Researcher: The target is a Sel1 repeat-containing protein from Chromatiaceae.

Target sequence: MHLISLNTASALTGIAKRTLWRYIQDGRLKTACDLSGAKTHVELTDALALNATQLTSEQISLALAADSGDAIAQCELALWLLDCQRLTLARDWFAQSARSGYPDAMCWLARAYLTGEGVELNLETGVQWLDKAAHKGHPLGQALHQFLHSPTGQELLHAQNQTALNQALDDLERHVILNTLNEMADTAST

Starting minibinder sequence: MTEKSLRRRIYQVVIAWQYAKNVGDKEEADFYLALFKEKKRKVLKNPKLKKYYLKMREEFKEVAQ

The two are predicted to dock like this:
């Protein structure tokens, strides 16, 4: 028996949170009393049964860890939601992970604000999250931070040419990741 | 799994490895290196995913100066 929040149930089933509330009101989905009173919880298998959602044991373990506040698991769940094209939900889970201090999630959240993907565009907020990731030593965060605080990066931010900014961020990210992947792959050769 | 999804998963592990190295956490870096080896092994056994992975490796040659 696993109790999960409605946010987690919505992420796993694809059922909108408002619809889950309607099912609760109609008696189709039972709630469990949260003794702290903080959030409404439902039983995992009851939620999955609403639309016959099938999850692997690995996906269930990930969901339970994310629901309990594991920042790395929250970031992983967010990535899974991206794969499912659920951008707003993915951003929300990145935000939970980033608030818990996970630097990888800070970079994903920064990118969302800098591009307006899944959230209203906010360049200032995006740069602030990127600065936090860079301060923690995140390699992509450091590269993007260095670029955006350069004269060229500042020009792009002030020009408000979103297409040019997005392209520059994509190019830098690709360069950093591909170089790192090559280094890692060479180290892993056996 | 799509090519885009595979890229995200590989990027996540690669960046986590580099981060662990940057902060001097050797044990964590070893964990992500092992995780990369396991993911690579599984990817290379699947012909569709292998094609996506090899495409990414060819891109390194284009980025290298």
């Amino acid at each position: 028996m696993h109790l999960i929040s409605l946010n987690t149930a919505s992420a796993l089933t694809g059922i909108a949170k408002r619809t889950l509330w309607r099912y609760i009101q109609d008696g189709r989905l039972k709630t469990a009393c949260d003794l702290s009173g903080a959030k409404t919880h439902v039983e995992l298998t009851d939620a999955l049964a609403l639309n016959a959602t099938q999850l692997t044991s690995e996906q269930i373990s990930l969901a339970l860890a994310a629901d309990s506040g594991d920042a790395i698991a929250q970031c992983e769940l967010a990535l899974w939601l991206l794969d499912c094209q659920r951008l707003t939900l993915a951003r929300d889970w990145f935000a939970q992970s980033a608030r818990s201090g996970y630097p990888d999630a800070m970079c994903w959240l920064a990118r969302a604000y800098l591009t307006g993907e899944g959230v209203e565009l906010n360049l200032e907020t995006g740069v602030q999250w990127l600065d936090k990731a860079a301060h923690k030593g995140h390699p992509l965060g450091q590269a993007l931070h260095q670029f955006l605080h350069s004269p060229t990066g500042q020009e792009l931010l002030h020009a408000q040419n979103q297409t040019a900014l997005n392209q520059a961020l994509d190019d830098l990210e690709r360069h950093v990741i591909l170089n790192t992947l090559n280094e890692m792959a060479d180290t892993a050769s056996t | 799994m799509t090519e885009k999804s595979l890229r995200r998963r590989i990027y996540q592990v690669v960046i986590a490895w580099q981060y662990a190295k940057n902060v001097g956490d050797k044990e964590e870096a070893d964990f992500y290196l092992a995780l990369f080896k396991e993911k690579k092994r599984k990817v290379l056994k699947n012909p569709k995913l292998k094609k996506y992975y090899l495409k990414m490796r060819e891109e390194f040659k284009e980025v290298a100066q």

Modeller: The structures and the effects of all mutations are computed predictions, not measurements.

Researcher: What does Y11T do in the binder's first helix?

Modeller: The tyrosine rests against the target's I177. With threonine, predicted binding is greatly improved, and this mutant becomes the running best. T11 still meets I177, while the binder's third helix gains contacts: F60 with target R174 and I177, and K61 with L178. Binder L33 loses target A188. The smaller side chain may let the helices settle closer to the target.

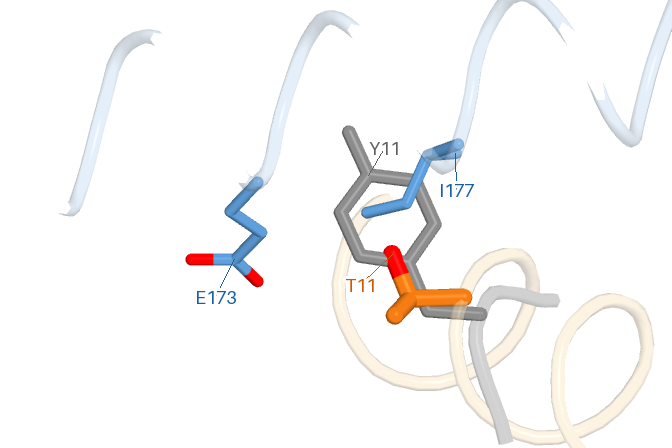
Y11T beside target E173 and I177, with the old side chain gray, the new one orange and target residues blue. Here and below, any dashes link polar atoms that lie close in one sampled model; the text goes by what most predictions agree on, which may be fewer bonds.

Researcher: And R8M, in the same helix?

Modeller: The arginine lies against target L82 and forms a salt bridge with D83. The modelled interaction gets stronger, so M8 is carried forward. Methionine sits against target L79 and F94, and a flexible nonpolar chain probably suits that hydrophobic patch. The gain comes even though binder Q12 and Y19 lose hydrogen bonds to the target.

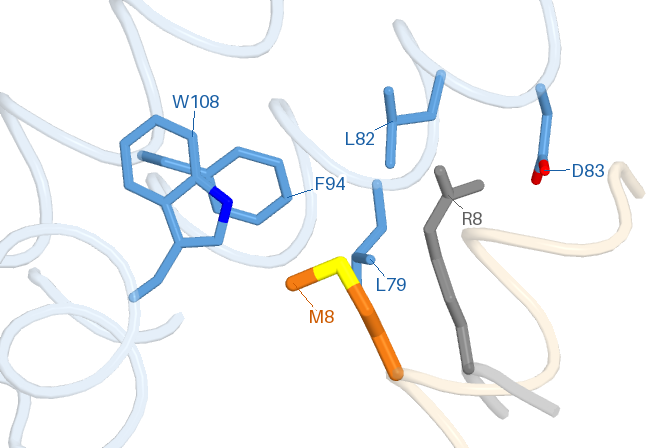
R8M with target L79, L82, D83, F94 and W108.

Researcher: What about Y32W, in the second helix?

Modeller: Y32 only grazes target M184. Predicted binding is essentially unchanged, and the running best stands. Tryptophan finds no lasting contact with the target, so its larger ring seems to add nothing.

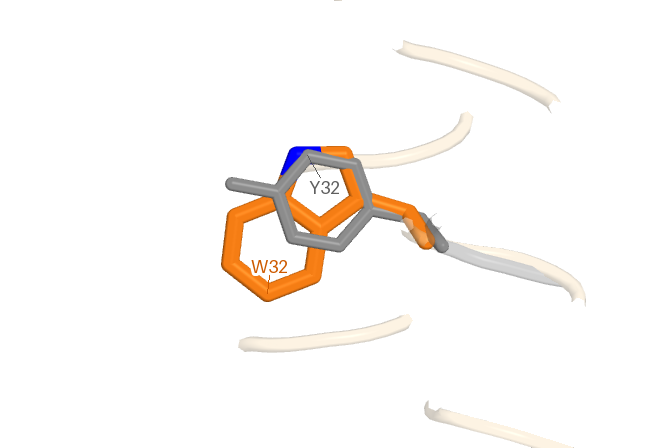
Y32W, with no target residue near enough to draw.

Researcher: How does R9Y fare?

Modeller: R9, in the first helix, forms salt bridges with target E76 and D83 and leans on L79. The mutant comes out far behind in the prediction, and R9 stays. The binder cannot be placed with confidence, so there are no new contacts to describe. Losing the positive charge between those acidic residues is a likely cause.

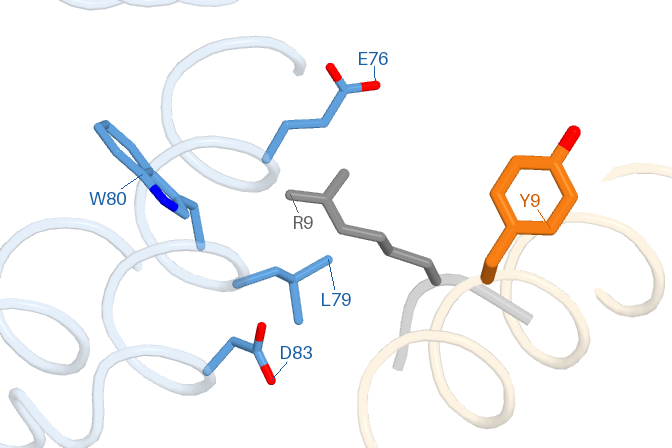
R9Y with target E76, L79, W80 and D83.

Researcher: What happens with R7G?

Modeller: R7, also in the first helix, sits near target R174, another positive charge. The mutant is predicted to bind much more weakly and is dropped. Glycine makes no stable contact with the target. Removing a repulsion might be expected to help, so the contacts do not explain this result.

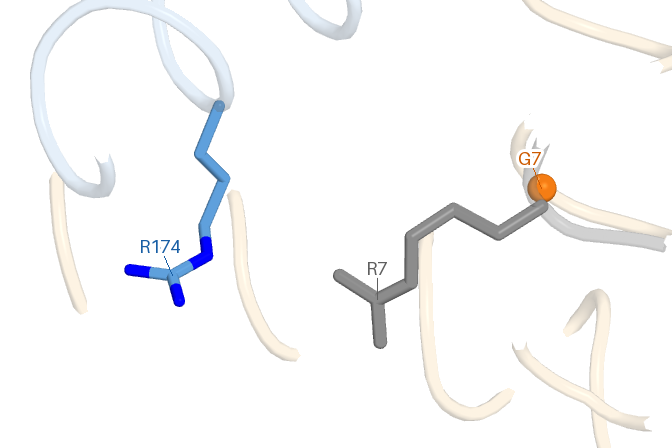
R7G near target R174.

Researcher: And I15V?

Modeller: This first-helix isoleucine nestles against target H138, P139, L140 and I177. The prediction comes out about level, so I15 remains. Valine keeps H138 and P139 but no longer reaches L140 or I177. A shorter branched side chain apparently fills enough of the site.

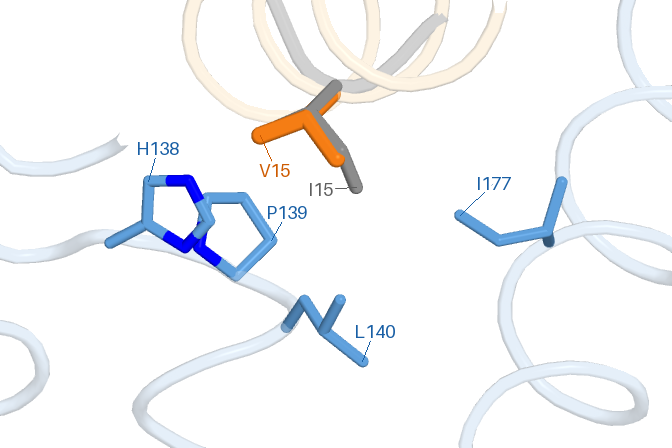
I15V with target H138, P139, L140 and I177.

Researcher: What does R9M give?

Modeller: It replaces the arginine that pairs with target E76 and D83 and touches L79. Predicted binding is reduced, and the mutation is not kept. Methionine holds no consistent contact with the target, which suggests that a long, flexible chain cannot stand in for the charge.

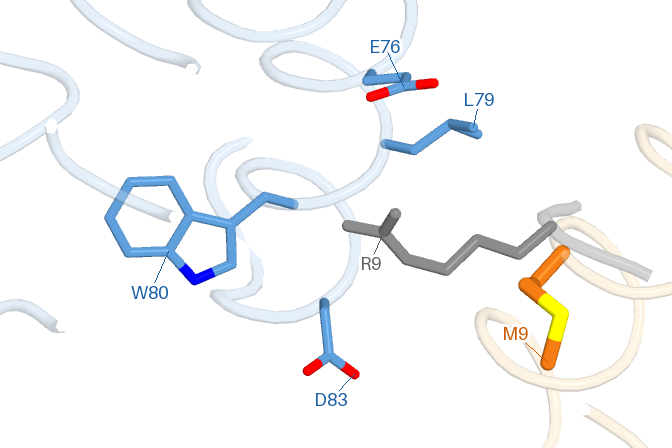
R9M with target E76, L79, W80 and D83.

Researcher: How about K37L, in the second helix?

Modeller: The lysine just brushes target A188. The modelled interaction is about as strong as before, and K37 stays. Leucine brushes A188 too, and binder L33 picks up target T187. This position probably lies too near the rim for added hydrophobicity to matter.

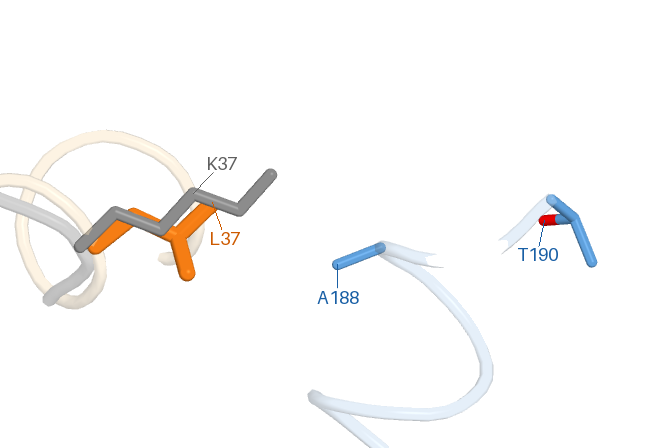
K37L near target A188 and T190.

Researcher: And Q12K, in the first helix?

Modeller: In the running best, Q12 only skims target C75, E76, L79, Y102 and D104. The mutant comes out neither ahead nor behind in the prediction, so it is set aside. Lysine forms a salt bridge with E76 and both hydrogen-bonds to and lies against Y102. The cost of taking water away from the charged groups may offset those gains.

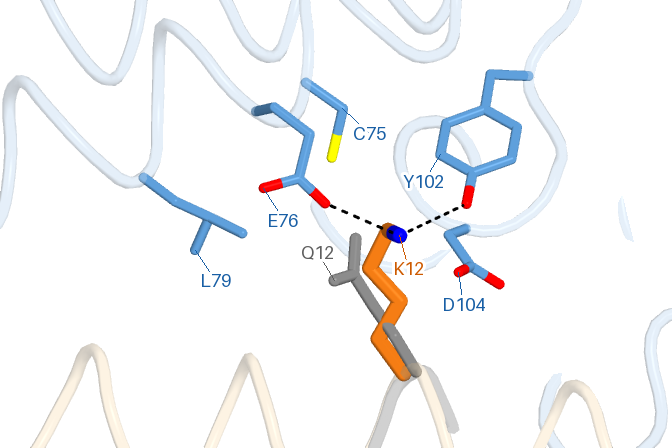
Q12K with target C75, E76, L79, Y102 and D104.

Researcher: What does E27K do?

Modeller: E27, in the second helix, has no persistent contact with the target. Predicted binding stays much the same, as does the running best. Lysine makes no such contact either, so the charge reversal is presumably too remote to matter.

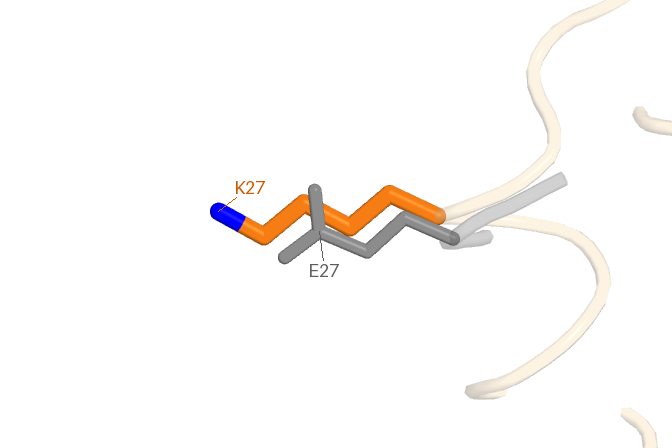
E27K, with no target residue within drawing range.

Researcher: What about N22D?

Modeller: This first-helix asparagine lightly touches target P139. There is no real change in predicted binding, and N22 is retained. Aspartate makes the same glancing contact, and proline offers its charge no partner.

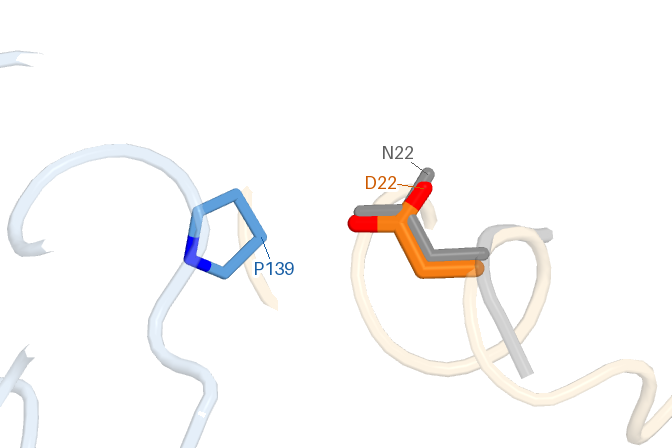
N22D beside target P139.

Researcher: How does W17F turn out?

Modeller: W17, in the first helix, covers target T180, E183 and M184. The modelled interaction gets weaker, so tryptophan stays. Phenylalanine touches the same residues. Elsewhere, binder K21 gains a salt bridge with E183 and V63 loses target D171, among other shifts. The contacts give no clear explanation, though the smaller ring may bury less surface.

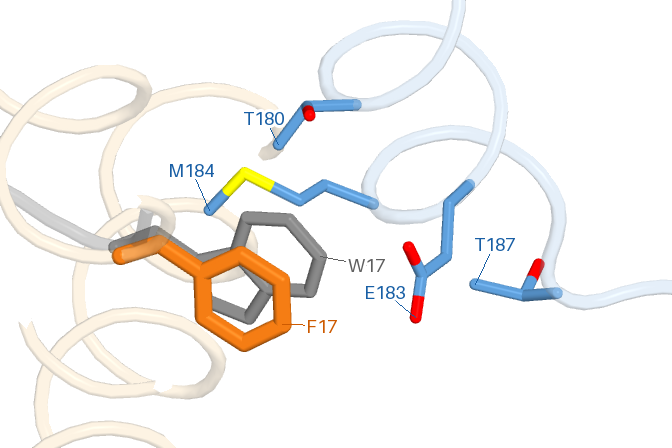
W17F with target T180, E183, M184 and T187.

Researcher: And R7A?

Modeller: This again replaces the arginine close to target R174. Predicted binding is sharply reduced, and R7 is kept. Alanine has no lasting target contact. Because alanine suits helices, glycine's flexibility alone cannot account for both results at this position. The long side chain might support the binder's fold or orientation, but the contacts do not show that.

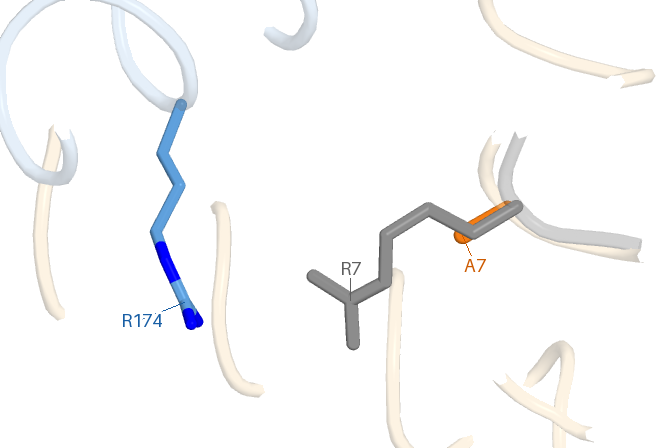
R7A near target R174.

Researcher: What happens with Q18K?

Modeller: Q18, in the first helix, lies against target P139 and T180 and hydrogen-bonds to T180. The mutant is predicted to bind more tightly and becomes the running best. Lysine gives up the hydrogen bond but still rests on both residues, and it forms a salt bridge with target E183. That pairing of nonpolar stem and charged tip probably explains the gain. Binder R7 is also no longer close to target R174.

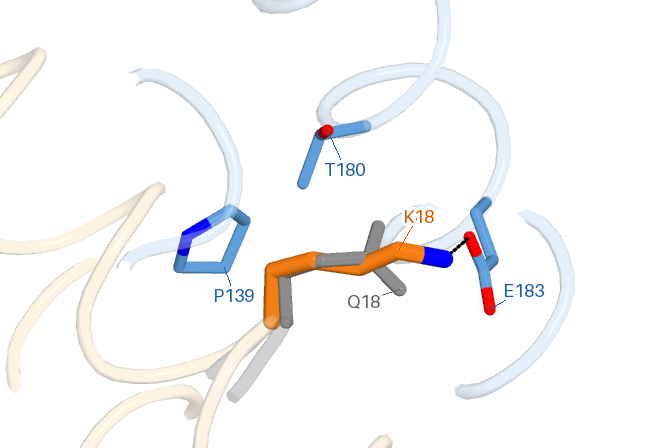
Q18K with target P139, T180 and E183.

Researcher: And R9E?

Modeller: R9 still bridges target E76 and D83 and contacts L79. Glutamate falls far behind in the prediction and is not adopted. It has no stable target contact, and binder V14 and I15 lose target I177. A negative charge is probably repelled by the acidic residues that hold arginine.

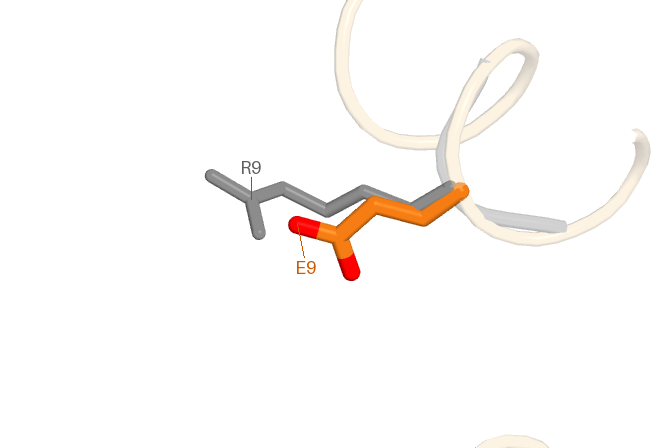
R9E, with the old binder laid onto the new pose and no target residue near enough to draw.

Researcher: Which design is best overall?

Modeller: The one combining Y11T, R8M and Q18K. It comes out far ahead of the start in the prediction, with a confidently modelled interface.

Final sequence: MTEKSLRMRITQVVIAWKYAKNVGDKEEADFYLALFKEKKRKVLKNPKLKKYYLKMREEFKEVAQ

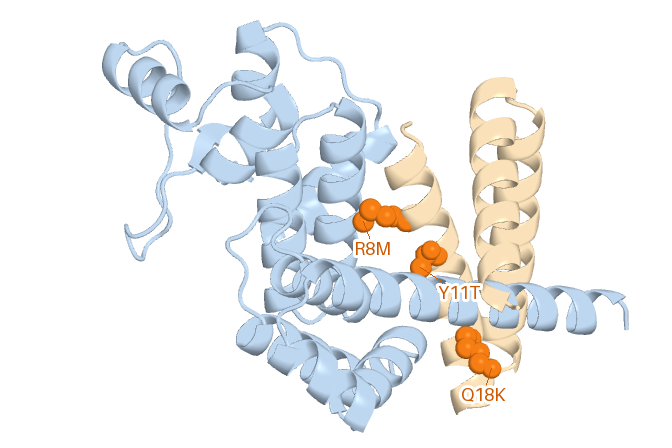
The final complex, with the target pale blue, the binder pale orange and the side chains that differ from the start as orange spheres.

Researcher: So what does this target want from a binder?

Modeller: The predictions favor a first helix that combines nonpolar packing with well-placed positive charges. They prefer threonine to bulky tyrosine at binder position 11, against target I177, and methionine at 8, against L79, F94 and W108. They favor arginine at 9 for E76 and D83, lysine at 18 for E183, and tryptophan over phenylalanine at 17. Position 15 accepts isoleucine or valine.

Binder V14, L33, F36 and F60 add nonpolar packing along the target helix bearing I177, L181 and M184, though no mutant tests them. The changes at 12, 22, 27, 32 and 37 make little predicted difference, even where a salt bridge appears. The predictions argue most strongly against replacing R9, especially with tyrosine or glutamate, and against shrinking R7, even though its role is unexplained.